Reshaping a minibinder for a Desulfosporosinus protein

The target was a putative metal-binding protein from Desulfosporosinus, possibly one domain of it: MIRVAIFSCPKVTNKMGCSSSDCLDELRNRQGSYTTYDSSENLELIGMINCPGCPAEIDSQRIINQIQYLSKFKVNKIHFTNCMSLYCAFRYNYQVLIEGRFPNIEIVQGKYETVALSCSSKPLASGMM

The starting design was a 70-residue minibinder: NPRRPAPVSFEHDGIRYRVARNRKFLAIFDPDGELVFDANAPDDVDLLALSDDELRRVGAAELERTLAAQ

Modelled complex:
């Protein structure tokens, strides 16, 4: 069984007005970074994680503490959102921290090709009408 | 593990610390899993190119510097 948490950056999602609908839809339909999971394996969404802040703003231990709570629910995959792959310079540092502390958890980076479709608040071909 | 470097550890004053890294970033954990140090490598350094012994020396040096600053 694959027990998934989704990790997102509030600075990006708040700026874009994101409802997380596209991220959850990708999980439900096994799209994007979820295409690699065998269809015979159940996917279960365990939780949503809001990044507590950038390295200059917080002690990195705060990230460890958030994930420690989720490890009690046997999360084994943490998917970083597609928008983090475009906007978060620290996503690989977070991966080292989390996988280094929790060897049974794998970080799956988002795929930036899908972000243009997922969380844009900018209307296409809009919107004077 | 082909996706992840093998774990590296070192002892300092009888305490066993663990090191995690990628090419640019290093983190050191104590035996309870608490983070004691993390930092980016200089741009011209590839931490994955270090041998295990070199990585242990880097880890020990950074730990000593961190403890001395307390």
């Amino acid at each position: 069984m694959i027990r998934v948490a989704i990790f997102s950056c509030p600075k990006v999602t708040n700026k874009m007005g994101c409802s997380s609908s596209d991220c959850l839809d990708e999980l439900r339909n096994r799209q994007g970074s979820y295409t690699t999971y065998d269809s015979s394996e159940n996917l279960e969404l365990i939780g949503m994680i809001n990044c507590p802040g950038c390295p200059a703003e917080i002690d990195s231990q705060r990230i460890i503490n958030q994930i420690q709570y989720l490890s009690k629910f046997k999360v084994n995959k943490i998917h970083f959102t597609n928008c983090m792959s475009l906007y978060c310079a620290f996503r690989y540092n977070y991966q080292v921290l989390i996988e280094g502390r929790f060897p049974n958890i794998e970080i799956v980076q988002g795929k930036y090709e899908t972000v243009a479709l997922s969380c844009s608040s900018k209307p296409l071909a809009s919107g004077m009408m | 593990n082909p996706r992840r470097p093998a774990p590296v550890s070192f002892e300092h004053d009888g305490i066993r610390y663990r090191v995690a890294r990628n090419r640019k970033f290093l983190a050191i954990f104590d035996p309870d899993g608490e983070l004691v140090f993390d930092a980016n490598a200089p741009d011209d350094v590839d931490l994955l190119a270090l041998s295990d012994d070199e990585l242990r020396r880097v880890g020990a040096a950074e730990l000593e510097r961190t403890l001395a600053a307390q």

The site was largely helical, including the target's Ser60, Gln61 and Ile64 and the stretch from Tyr92 to Arg101, with the strand residue Glu106 at its edge. The binder faced it with several strands and loops. All structures and binding outcomes here were computed, and none were measured. Each variant was compared with the working design, which it replaced only if predicted binding improved.

The first variant was R3G/F25E. The binder's Arg3, in a loop, formed a salt bridge with target Glu106, while its Phe25, on the third strand, rested on target Asn93, Val96 and Leu97. Predicted binding was greatly reduced, and no reliable complex emerged. Losing a charge pair and placing a carboxylate against hydrocarbon could both have contributed.

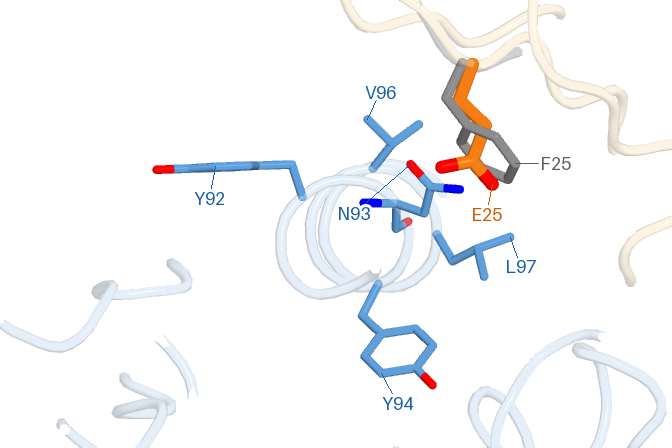
F25E overlaid on the earlier pose near target Asn93, Val96 and Leu97, with the old side chain gray, the new one orange and target residues blue. Only one of the repeated predictions is pictured each time, with dashes for its possible hydrogen bonds; the discussion ignores those that don't recur across predictions.

F25T/G33T changed the same ring along with the binder's loop residue Gly33, whose backbone hydrogen-bonded to target Arg101. This also sharply reduced predicted binding and left the pose uncertain. Threonine covers less surface than phenylalanine, and it cannot adopt many of the backbone angles open to glycine.

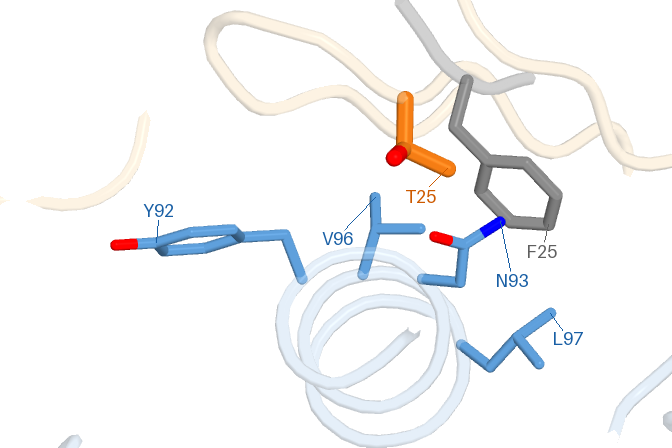
F25T beside target Asn93, Val96 and Leu97.

In R18K/E34Q, the binder gave up Arg18, on the second strand, which hydrogen-bonded to the backbone of target Gly100, and Glu34, a loop residue grazing target Gln61. Predicted binding was much reduced, with no dependable placement. Lysine keeps the charge but may not reproduce arginine's reach and hydrogen-bonding geometry.

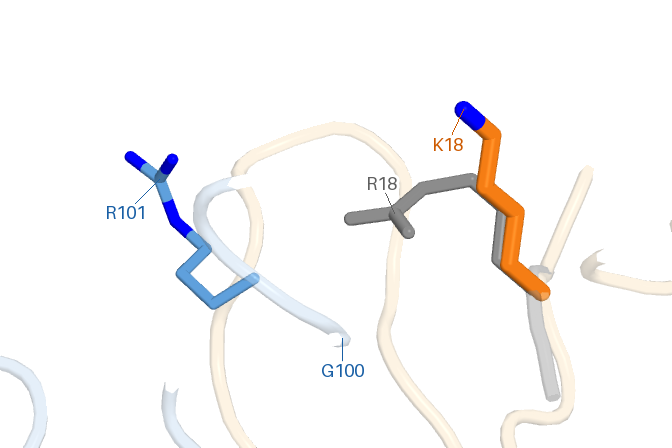
R18K overlaid on the earlier pose near target Gly100 and Arg101.

Next came L35R/D38I. The binder's loop residue Leu35 lay against target Ser60, Gln61 and Leu97, its backbone hydrogen-bonding to Gln61. Its Asp38, on the fourth strand, hydrogen-bonded to target Ser60. The pair steeply reduced predicted binding and gave no convincing complex. Arginine may have suited the partly greasy pocket poorly, and isoleucine's side chain cannot hydrogen-bond.

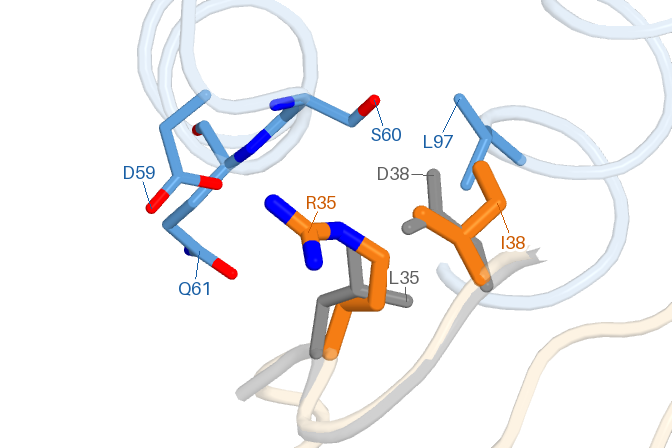
L35R and D38I overlaid on the earlier pose near target Ser60, Gln61 and Leu97.

F25Y/L35M made conservative substitutions at the two binder residues flanking target Leu97. Predicted binding was nonetheless greatly reduced, and the pose was unresolved. An added hydroxyl or a more flexible chain may have been enough to disturb a close fit.

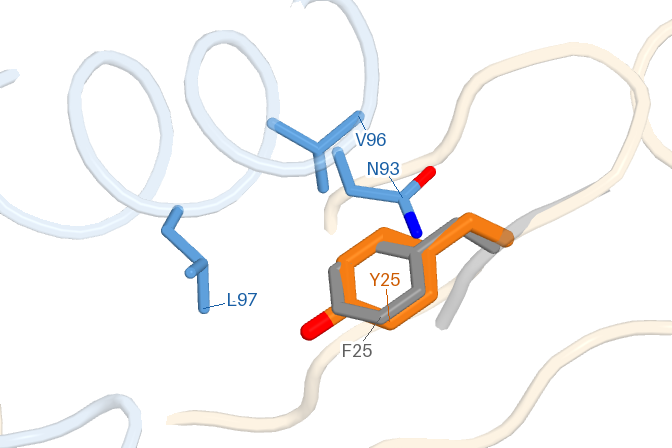
F25Y beside target Asn93, Val96 and Leu97.

F25H/D38Y replaced the ring over target Val96 and Leu97 and the partner of target Ser60. Again predicted binding was heavily reduced, without a trustworthy pose. Histidine is smaller and more polar than phenylalanine, while tyrosine may have crowded the serine.

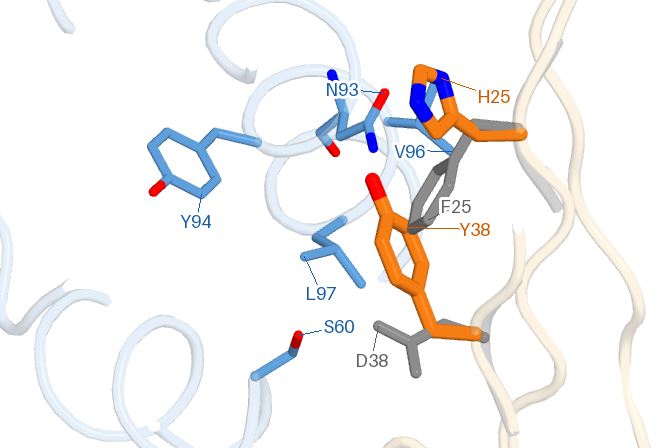
F25H and D38Y overlaid on the earlier pose near target Ser60, Val96 and Leu97.

R18K/F25K put lysines at the binder's contacts with target Gly100 and with the Val96 and Leu97 patch. A large reduction in predicted binding followed, with no settled complex. Burying a positive charge on that patch was probably costly, though R18K shared the suspicion.

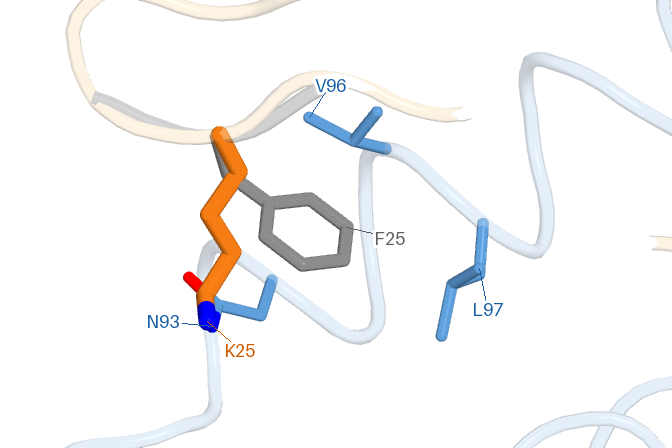
F25K overlaid on the earlier pose near target Asn93, Val96 and Leu97.

A20Q/D38M altered the binder's Ala20, on the second strand and just brushing target Val96 and Gly100, and the aspartate bonded to target Ser60. Predicted binding was reduced, and the placement was uncertain. Methionine is a poor hydrogen-bond partner, and glutamine may have been too long for the gap.

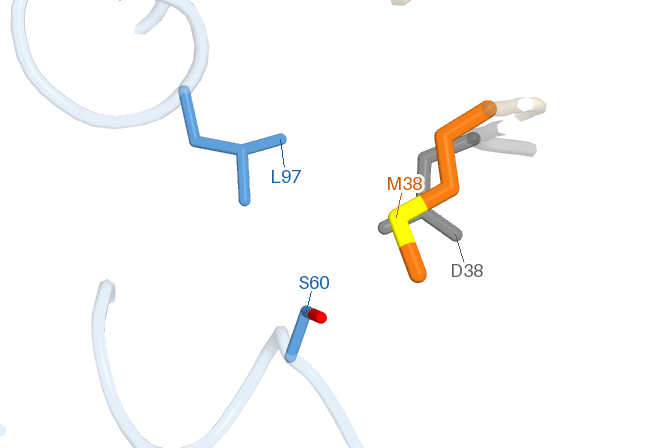
D38M beside target Ser60 and Leu97.

R21W/D32F involved two marginal binder contacts: Arg21, on the second strand, skimmed target Val96, and the loop residue Asp32 skimmed target Arg101. Predicted binding was reduced severely, and no credible pose remained. Such light contacts did not explain so large an effect.

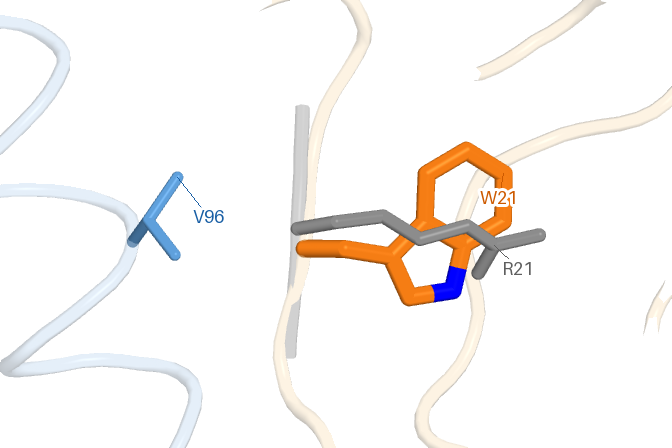
R21W overlaid on the earlier pose near target Val96.

A27S/E34P changed the binder's Ala27, on the third strand at the edge of target Leu97, and Glu34, near target Gln61. Here too predicted binding was strongly reduced, with the complex in doubt. Proline may have distorted the loop between the binder's Gly33 and Leu35, or serine may have been too polar beside the target's leucine.

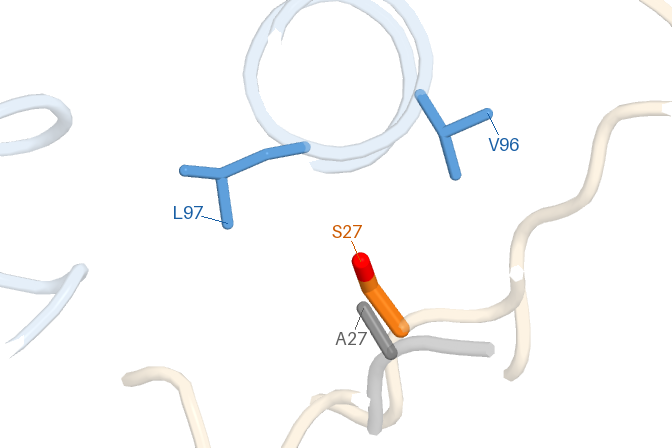
A27S beside target Val96 and Leu97.

P2N/L26Q replaced the binder's Pro2, in the opening loop, and Leu26, on the third strand, neither of which touched the target consistently. Predicted binding was greatly improved, and this became the working design. The new residues made no consistent contact either, but the interface shifted. The binder's Asn22 gained hydrogen bonds to target Asn93 and the backbone of Tyr92, and its Glu34 formed a salt bridge with target Arg101. Hydrogen bonds from the binder's Leu35 to target Gln61 and from its Asn40 to target Asn93 disappeared. The benefit was presumably indirect, perhaps through the binder's own shape.

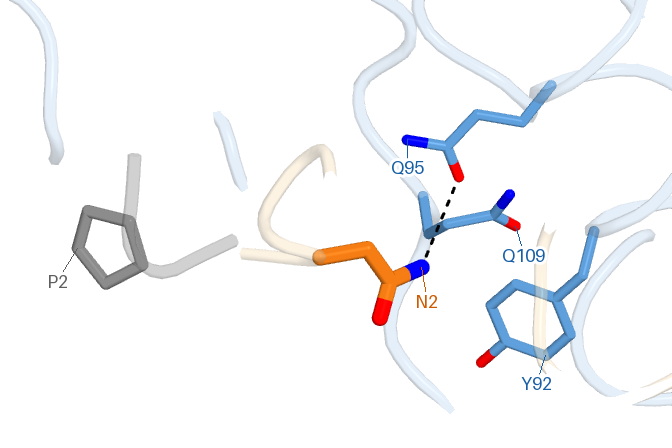
P2N near target Tyr92, Gln95 and Gln109, with the old binder overlaid on the new pose.

On that background, R18Q/E34R changed the binder's link to the target Gly100 backbone and its new salt bridge with target Arg101. Predicted binding was greatly reduced, and the model found no firm pose. The charge reversal would set arginine against arginine, and glutamine may have fallen short of the backbone.

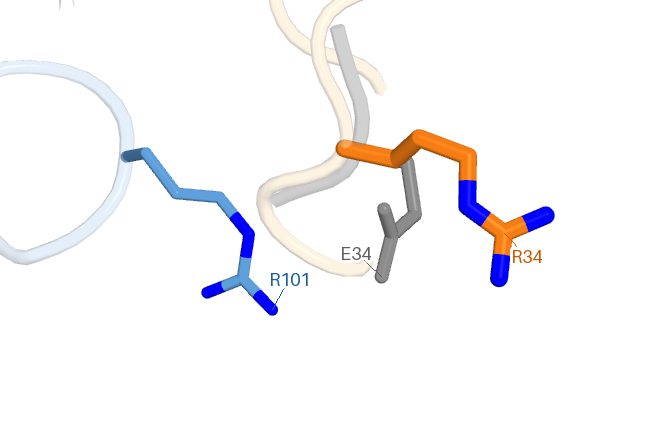
E34R overlaid on the earlier pose near target Arg101.

A27V/G33M enlarged the binder's Ala27, now lightly touching target Val96 and Leu97, and Gly33, still bonded to target Arg101. The result was much reduced predicted binding and an unreliable pose. As with the earlier substitutions at these positions, there may have been little room for extra atoms.

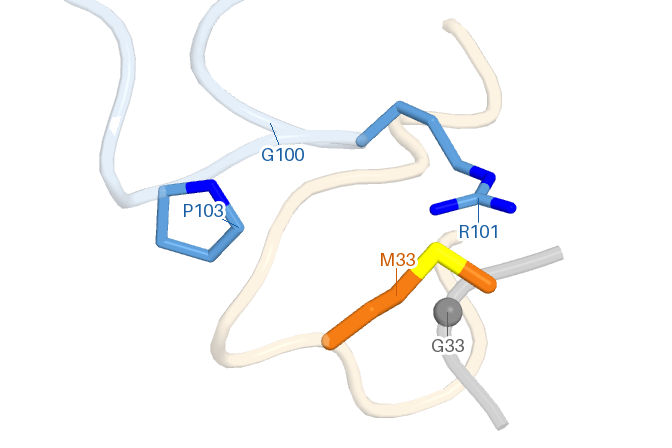
G33M overlaid on the earlier pose near target Gly100, Arg101 and Pro103.

A20G/D38E trimmed the alanine near target Val96 and Gly100 and lengthened the acid bonded to target Ser60. Predicted binding was reduced. The binder's Glu38 kept that hydrogen bond but came close to target Asp59, suggesting repulsion, and its Gly20 grazed only Val96. Elsewhere, the binder's Leu35 lost its packing against target Ser60, while its Arg4 gained packing against target Glu106.

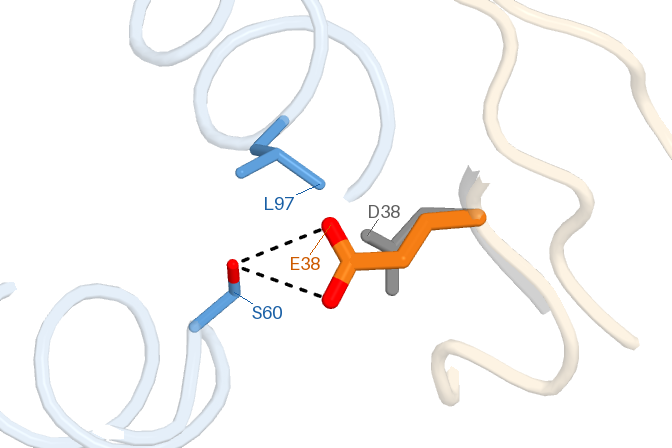
D38E beside target Ser60 and Leu97.

N2P/R18T restored the binder's proline at a position without lasting contact and replaced the arginine bonded to target Gly100. Predicted binding was reduced by a wide margin, leaving no clear pose. Threonine was probably too short to make that bond, although the proline could also have mattered.

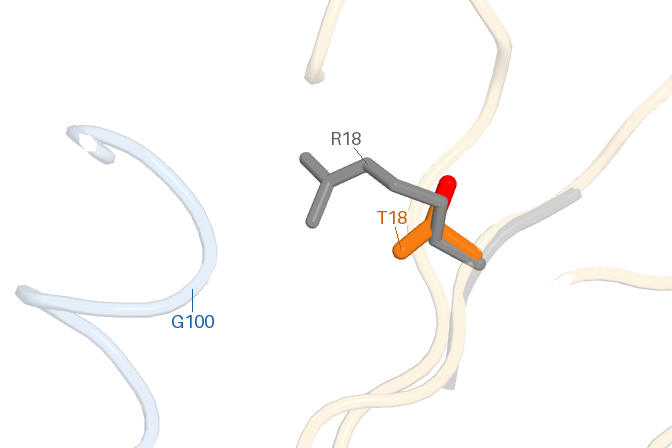
R18T beside target Gly100.

N2P/R21H paired the same reversion with a substitution at the arginine skimming target Val96. Predicted binding was essentially unchanged, so the working design stayed. The binder's Pro2 made no lasting contact, and its His21 still skimmed the valine. Since proline was tolerated here, R18T probably caused the preceding loss, and L26Q was the likelier source of the earlier gain.

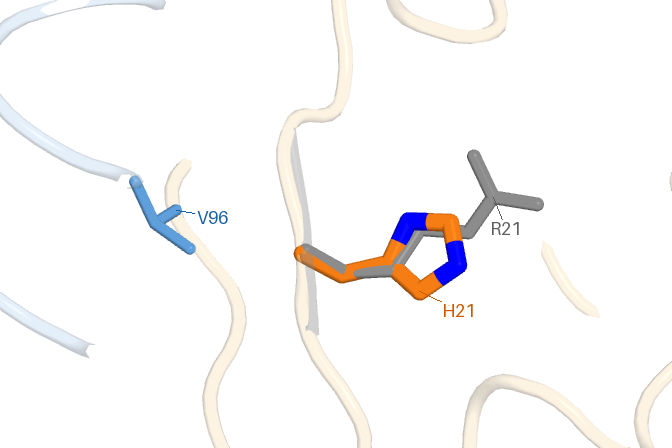
R21H beside target Val96.

F25D/F29M replaced both phenylalanines on the binder's third strand. Phe25 by now covered target Ile58 as well as Asn93, Val96 and Leu97, and Phe29 lay on target Leu97, Gly100 and Arg101. Predicted binding was drastically reduced, with no believable complex. The rings' flat, nonpolar faces were probably hard to replace with a short acid and a flexible chain.

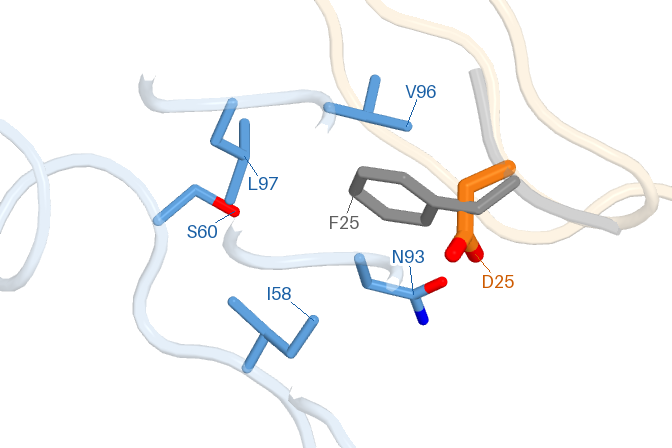
F25D overlaid on the earlier pose near target Ile58, Asn93, Val96 and Leu97.

A20N/R21Y changed neighboring binder residues that both brushed target Val96, with Ala20 also near target Gly100. Predicted binding was improved, and both substitutions were kept. The binder's Asn20 hydrogen-bonded to the Val96 backbone and packed against Val96 and Gly100, while its Tyr21 remained a glancing contact. The binder's Arg4 gained packing on target Glu106 and a hydrogen bond to the target Ile107 backbone, and its Asp38 met target Leu97. Its Asn22 lost the bond to target Asn93, and its Leu35 left target Ser60. Asparagine may have fitted a gap that alanine and glycine underfilled and glutamine overfilled, but it was never tested alone.

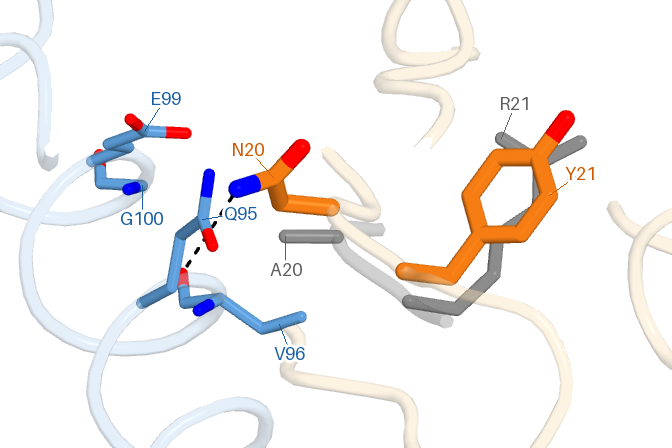
A20N and R21Y beside target Gln95, Val96, Glu99 and Gly100.

The best design overall carried P2N/A20N/R21Y/L26Q, with a confidently modelled interface and predicted binding greatly improved over the start: NNRRPAPVSFEHDGIRYRVNYNRKFQAIFDPDGELVFDANAPDDVDLLALSDDELRRVGAAELERTLAAQ

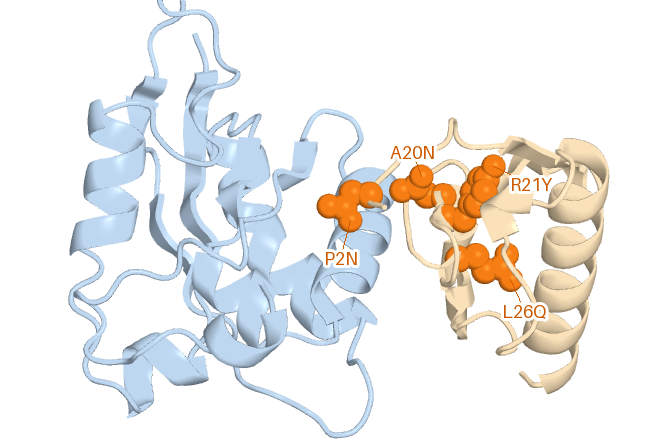
The final complex, with the target pale blue, the binder pale orange and the side chains that differ from the start as orange spheres.

Substitutions always came in pairs, so single-position preferences remain inferences. The predictions favor a nonpolar center over target Val96 and Leu97, built from the binder's Phe25, Phe29 and Leu35, with a small Ala27 alongside. Every variant that replaced Phe25, even with tyrosine, fared far worse.

Around that center, they favor polar groups of the right length. The binder's Arg18 and Asn20 reached the target backbone at Gly100 and Val96, its Asp38 bonded to target Ser60, and its Asn40 bonded to target Asn93 in the final model. The binder's Arg4 paired with target Glu99 and Glu106, while its Gly33 backbone and Glu34 carboxylate held target Arg101. Away from the interface, the binder's Gln26 appears worth keeping.

The predictions argue against charge or added polarity in the center, shorter replacements for the binder's Arg18, bulk at its positions 27 and 33, a positive charge facing target Arg101, and an acid long enough to approach target Asp59.